The target is the lysozyme inhibitor LprI N-terminal domain-containing protein from Rhizobium.

Target sequence (possibly one domain of the protein): MNYLRGGALFTLAVLLSSFFTSTGHVKAAGFDCRYAKSHVEKLICANPELSRFDSQLKDLFVTVQNETSGHDGETGALIDPIGDEQRQWRETVRDRCPDVSCLRKAYTARIREVKEKWSDSLQ

Starting minibinder: MTLEEMRREAEAIAELLERYQTGISKLTPEEVEERLEEFERKQGFLRAARAAGQGGTPEQEALRAAVRRAIRLNIGYKIRLEEARKRLAQ

Here is the predicted structure of the unmutated complex.
Amino acid sequence: MNYLRGGALFTLAVLLSSFFTSTGHVKAAGFDCRYAKSHVEKLICANPELSRFDSQLKDLFVTVQNETSGHDGETGALIDPIGDEQRQWRETVRDRCPDVSCLRKAYTARIREVKEKWSDSLQ
Amino acid sequence: MTLEEMRREAEAIAELLERYQTGISKLTPEEVEERLEEFERKQGFLRAARAAGQGGTPEQEALRAAVRRAIRLNIGYKIRLEEARKRLAQ
Repeated sequence: MNYLRGGALFTLAVLLSSFFTSTGHVKAAGFDCRYAKSHVEKLICANPELSRFDSQLKDLFVTVQNETSGHDGETGALIDPIGDEQRQWRETVRDRCPDVSCLRKAYTARIREVKEKWSDSLQ
Repeated sequence: MTLEEMRREAEAIAELLERYQTGISKLTPEEVEERLEEFERKQGFLRAARAAGQGGTPEQEALRAAVRRAIRLNIGYKIRLEEARKRLAQ
């Protein structure tokens, strides 16, 4: 009796628990926090809201980059406009923030900007 | 416009843009700007056609597929035009 109910119920619970075990700690942010070196990266990794924003921005970035990067058909040169924008934003906005309040504003503004400018690539 | 007319127009846009994949280097700065304005008009149409194609009928699905392809090509062409504009501004 317990064997029939216990087997099915516990098997599902154990399997579900095993499947819900995280594969790593990097899902909190869009980069691997084990390698966070800068003050800014450490602030992002220590703050769950900032980590969530970073992951959200990463997901938007990858979606847009997949739709927009490529090679010039005549010259063969790599064209990656959102990659260029993200590098510039990181260097000139994100990495210049002194604290969490600045980072929150920087991320929320950048996420809105990507959604607005690149909306056709996100549809 | 009917859904079929919109689908044919989206397909025509995509076919034109496939032919446009070369020749950008021969454009003058004025021609680049004209093509960027042309992009905006095409994109306006494609967004309207995407909205009109919402639904589950085979005709609506065919329209959405044609529009999706045309949007992808139109954005790719715009990006190449913008890169050419930067080079011409040197």

All structures and outcomes here were predicted by computer, and none was measured in the lab.

## Mutant 1: R50H

In the starting binder, R50 on helix 2 formed a salt bridge with the target's D120 and rested against its Q123. Swapping it for histidine was predicted to weaken binding. The mutant could not be placed reliably on the target, so its contacts were unknown. Histidine is shorter than arginine and usually neutral, which probably made it a poor partner for the aspartate.

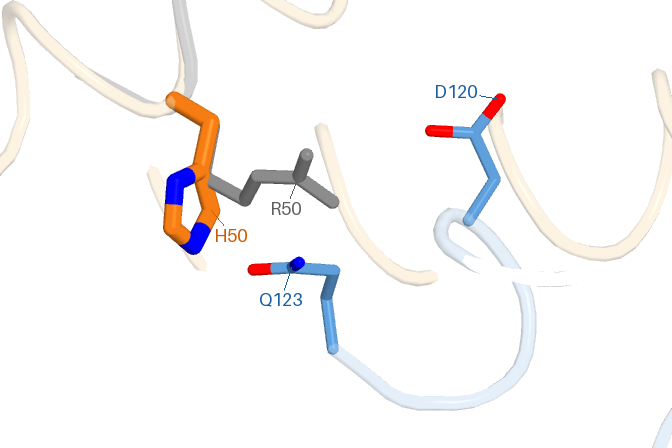
R50H laid onto the earlier design's pose, with the old side chain in gray, the new one in orange and target residues D120 and Q123 in blue. Each close-up shows one of several predicted models, with close polar atoms joined by dashes; the text follows the consensus of the predictions, so the two can differ.

## Mutant 2: R80S

R80, on the binder's helix 3, lay against the target's I79. With serine there, the mutant scored below the starting design, and its position on the target was uncertain. Arginine's long carbon stem can cover a hydrophobic neighbor, and serine was likely too short to do the same.

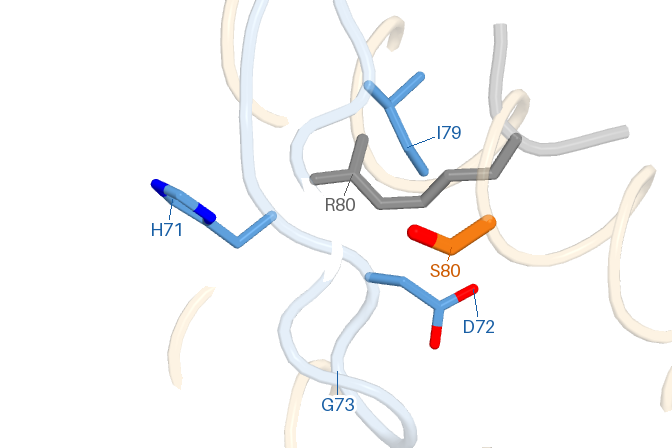
R80S with target residues H71, D72, G73 and I79.

## Mutant 3: I24A and R72H

The binder's loop residue I24 made a backbone hydrogen bond to the target's E74, while R72 on helix 3 leaned on the target's E67 and formed a salt bridge with it. Together, the swaps were expected to reduce affinity. No dependable model of the complex emerged, and this mutant could not show which swap was responsible.

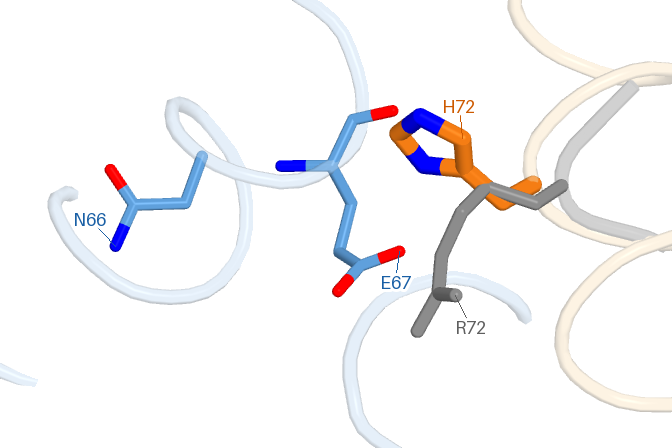
R72H, one of the two swaps, with target residues N66 and E67.

## Mutant 4: R72H

Here the binder's R72, the partner of the target's E67, was changed by itself. This mutant was also predicted to bind worse than the start, again without a trustworthy placement. Losing arginine's reach and charge beside the glutamate was the likely cause. R72H was thus enough to do harm, though the effect of I24A remained open.

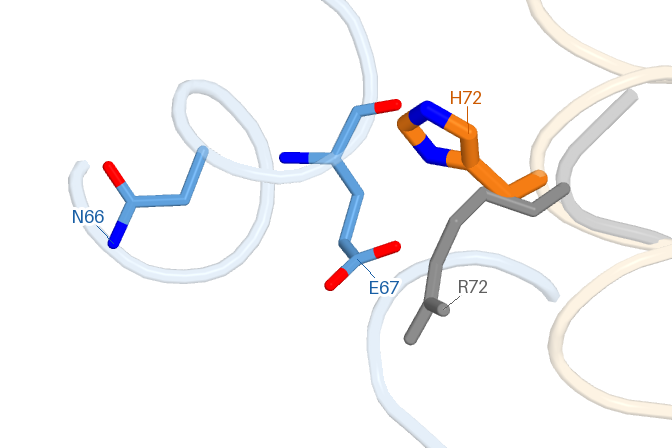
R72H on its own, with target residues N66 and E67.

## Mutant 5: I24K

Lysine replaced the binder's I24, whose backbone bonded to the target's E74. The result scored below the starting design and had no convincing bound arrangement. A positive charge near a glutamate might look attractive, but the original bond did not involve the side chain. Isoleucine may have helped hold the loop in shape.

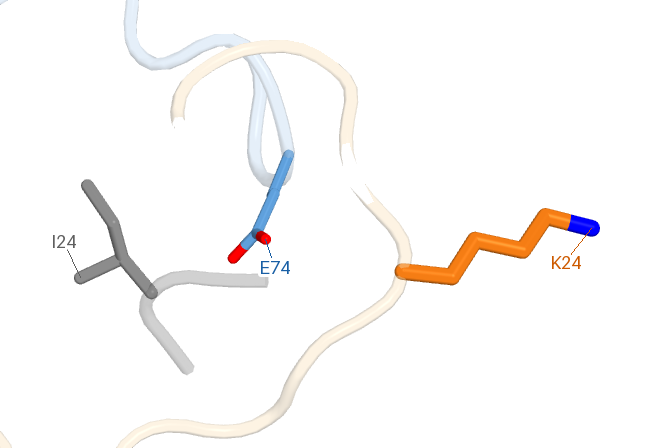
I24K laid onto the earlier design's pose, with the target's E74.

## Mutant 6: S25V and R47F

S25 in the binder's loop only grazed the target's E74, and R47 on helix 2 formed a salt bridge with the target's D120. With both made hydrophobic, the binder was predicted to bind more weakly. Its placement was unresolved. Phenylalanine cannot form a salt bridge, which made R47F a plausible culprit, but the swaps were not tested separately.

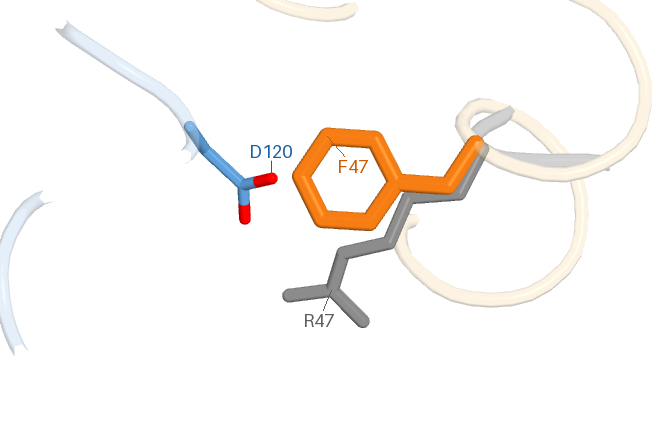
R47F, one of the two swaps, laid onto the earlier design's pose with the target's D120.

## Mutant 7: G23A

The binder's G23 also hydrogen-bonded to the target's E74 through its backbone. Adding a methyl group was expected to reduce affinity, and the modelled complex was too uncertain to interpret. Glycine allows backbone angles that other residues resist, so alanine may have distorted the loop. The starting design remained the running best.

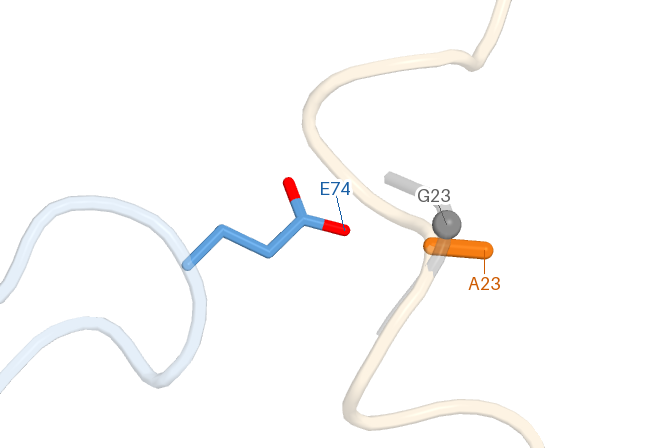
G23A laid onto the earlier design's pose, with the target's E74.

## Mutant 8: G76F and A84R

Neither G76 nor A84, both on the binder's helix 3, had a consistent contact with the target. The double mutant was predicted to bind far more tightly and became the running best.

The new F76 ring settled against the target's G70, H71 and I79, while R84 stayed out of steady contact. Elsewhere, the binder's R68 gained a salt bridge to the target's E67, and the binder's R80 gained bridges to the target's D72 and E74. The ring plausibly filled space that glycine had left empty, and both swaps should favor a helix. Because they came together, neither could take sole credit.

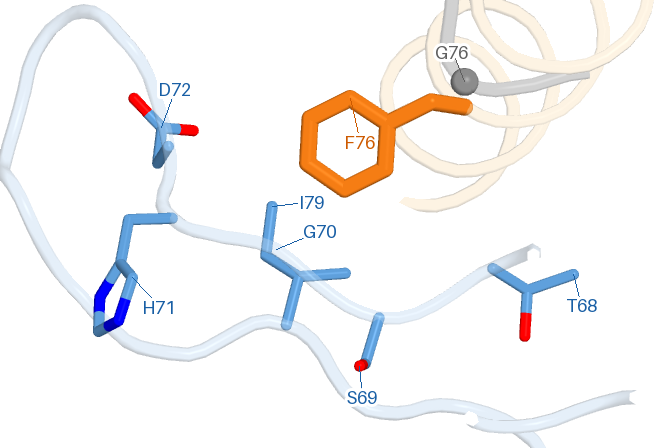
G76F, one of the two swaps, with target residues T68 through D72 and I79.

## Mutant 9: I75L

I75 on the binder's helix 3 sat against the target's D120. Its isomer leucine scored below the running best. L75 still touched D120, so the contacts did not explain the drop, although the different branching may have fitted less snugly.

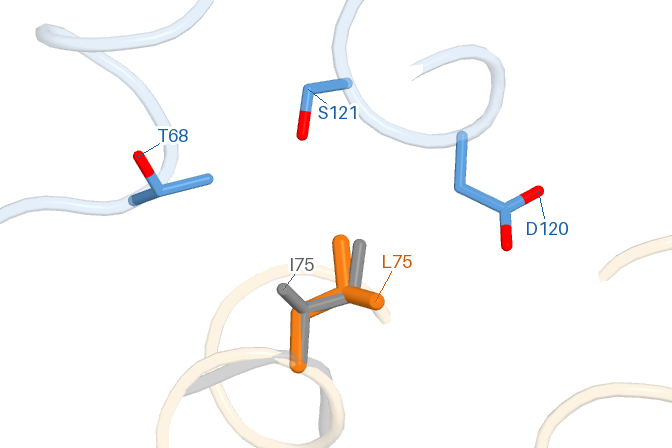
I75L with target residues T68, D120 and S121.

## Mutant 10: R50L

This swap put leucine in place of the binder's R50, which bridged to the target's D120 and touched its Q123. The mutant was predicted to bind much worse than the running best.

L50 lost the bridge and only brushed Q123. The binder's Q43, R68 and R80 also lost polar links to the target's D120, E67 and E74, respectively. New contacts from the binder's F76 and I79 to the target's S69 and T68 did not compensate. As with histidine, the result suggested that position 50 needed a long, positive side chain.

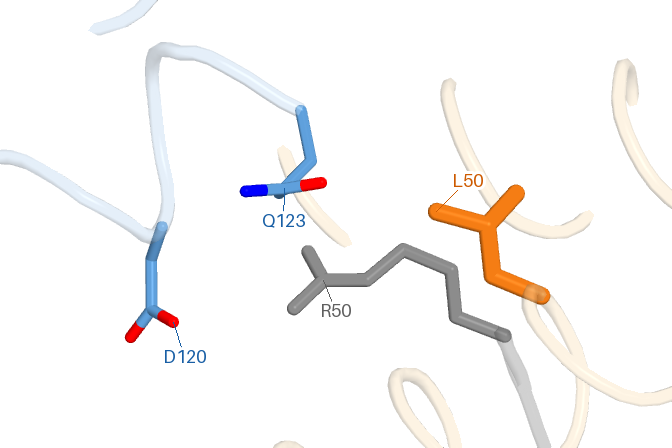
R50L with target residues D120 and Q123.

## Mutant 11: E83L

E83, on the binder's helix 3, made only glancing contact with the target's I79. Leucine here was expected to enhance affinity, and the swap joined G76F and A84R in the running best. L83 nestled against that isoleucine, which the binder's F76 and R80 also contacted. A nonpolar side chain probably covered it better than a carboxylate, which is costly to pull out of water.

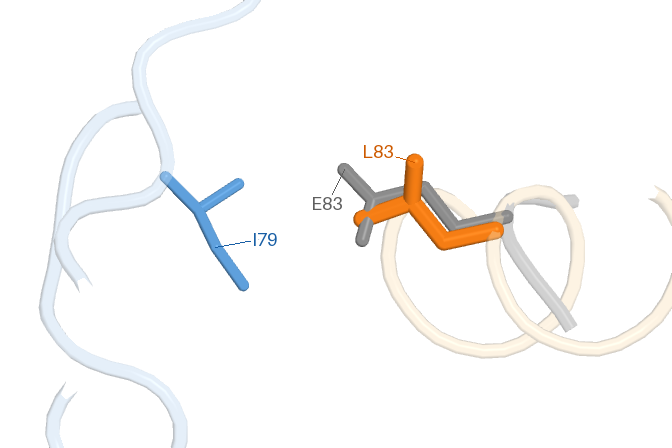
E83L with the target's I79.

## Mutant 12: E30A

The binder's E30, on helix 2, had no lasting contact with the target. Trimming it to alanine left predicted binding essentially unchanged, and the swap was not kept. A30 made no steady contact either, as would be expected of a position away from the interface.

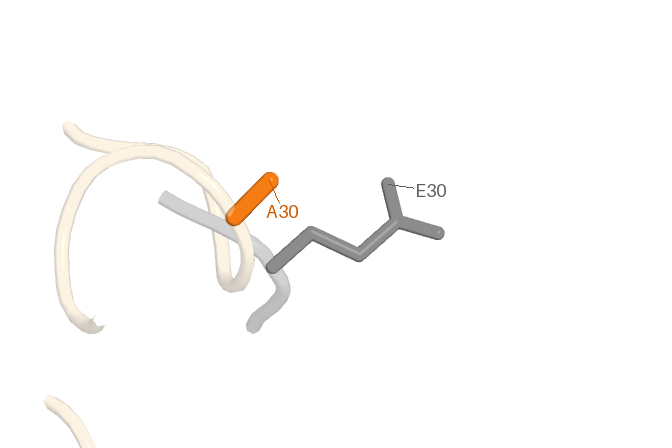
E30A, with no target residue close enough to be drawn.

## Mutant 13: R47Y and R68E

Both of these binder arginines formed salt bridges, R47 with the target's D120 and R68 with its E67. The mutant scored far below the running best.

The binder also docked differently. Y47 now lay against the target's D72 and E74, hydrogen-bonding to D72 and the backbone of G73, while the binder's E68 sat near the like-charged D72 of the target. Removing positive charges and adding a negative one probably suited this acidic surface poorly, though the share of each swap was unknown.

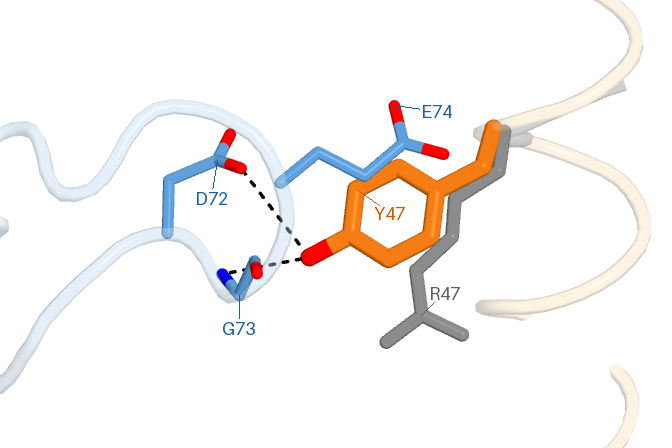
R47Y, one of the two swaps, with the old binder laid onto the new pose and target residues D72, G73 and E74.

## Mutant 14: R47K

Lysine preserved the charge of the binder's R47, which paired with the target's D120. The mutant was predicted to bind more weakly than the running best.

K47 kept the salt bridge, but the binder's Q43 and R50 lost their bonds to D120, and its R68 let go of the target's E67. The binder's I79 picked up a contact with the target's T68. Arginine's broad, flat tip may have organized the group around D120 in a way that charge alone could not.

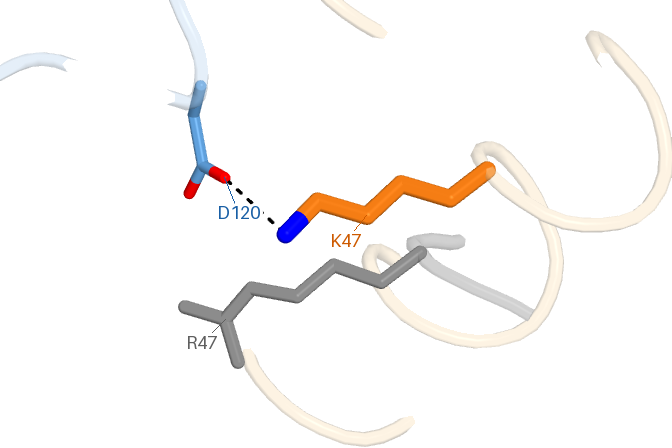
R47K with the target's D120.

## Mutant 15: Y77R

Y77, on the binder's helix 3, did not touch the target consistently. With arginine there, the binder was predicted to bind better, making this the new running best.

R77 had no steady contact either, although the nearby binder residue R80 now also pressed against the target's D72. The benefit therefore seemed indirect, perhaps from a shift in R80 or from extra positive charge near an acidic surface.

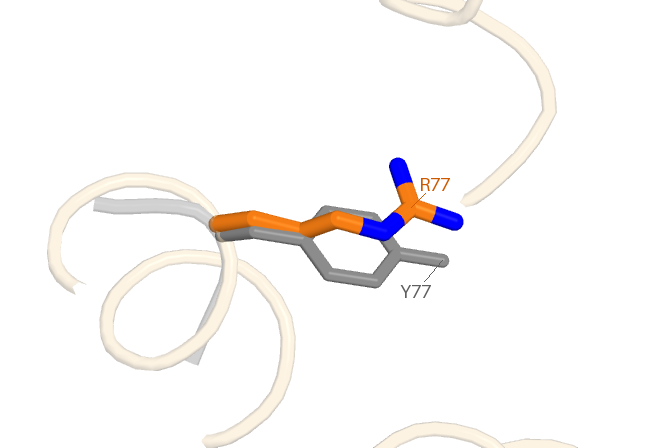
Y77R, with no target residue close enough to be drawn.

## Mutant 16: F76N

The binder's F76 covered the target's G70, H71 and I79. Replacing it with the smaller, polar asparagine was expected to reduce affinity, so phenylalanine stayed.

N76 hydrogen-bonded to the backbone of the target's E67, and the binder's R80 to that of the target's H71. However, the ring's contacts were gone, the binder's T22 and S25 lost interactions with the target's E74, and the binder's I79 left the target's W118. Bulky nonpolar contact appeared to be worth more here than the added hydrogen bonds.

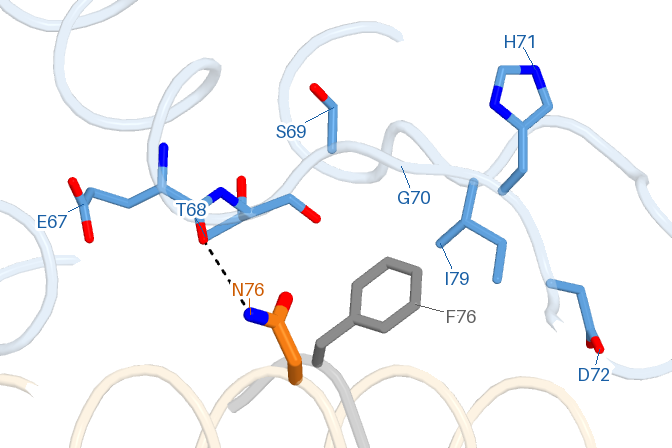
F76N with target residues E67 through D72 and I79.

## Mutant 17: L83E

This swap restored the original glutamate in place of the binder's L83, which rested on the target's I79. It scored below the running best and was dropped. E83 held no steady contact with the target, supporting the idea that leucine helped by covering the isoleucine.

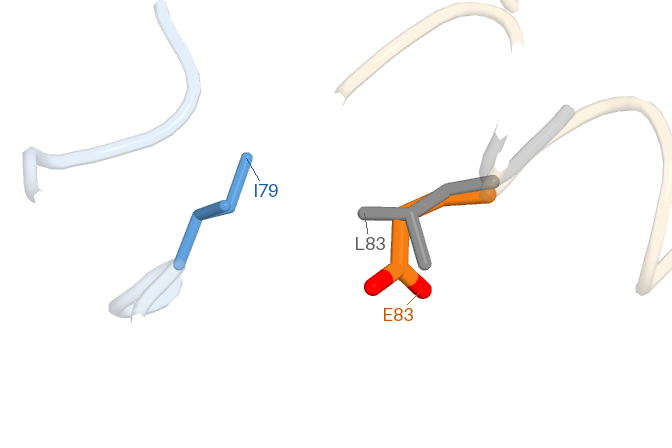
L83E with the target's I79.

## The resulting design

The best design overall was mutant 15, carrying G76F, Y77R, E83L and A84R, all on helix 3. It was predicted to bind far more tightly than the start, and its interface was modelled with confidence.

Final sequence: MTLEEMRREAEAIAELLERYQTGISKLTPEEVEERLEEFERKQGFLRAARAAGQGGTPEQEALRAAVRRAIRLNIFRKIRLELRRKRLAQ

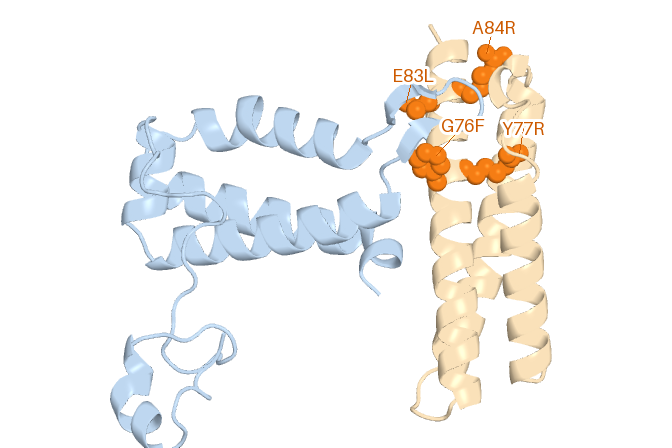
The whole final complex, with the target in pale blue, the binder in pale orange and the side chains that differ from the start as orange spheres.

## What this target wants

The predictions favored a nonpolar center on the binder's helix 3. That meant a bulky ring at position 76 over the target's G70, H71 and I79, and leucine at 83 against the same isoleucine. The binder's own I79 met the target's P81 and W118, and isoleucine was preferred to leucine at binder position 75, beside the target's D120.

Around that center, they favored arginines facing the target's acidic residues. The binder's R47 and R50, helped by Q43, held the target's D120. The binder's R72 lay against the target's E67, and its R80 bridged the target's D72 and E74. Arginine was also preferred to tyrosine at binder position 77, despite making no steady contact. The binder's loop from T22 to S25 held the target's E74 largely through its backbone, and did best with G23 and I24 intact.

The changes to avoid, by these predictions, were shortening or neutralizing the interface arginines, using lysine at binder position 47, disturbing that loop, and putting polar side chains at binder positions 76 or 83.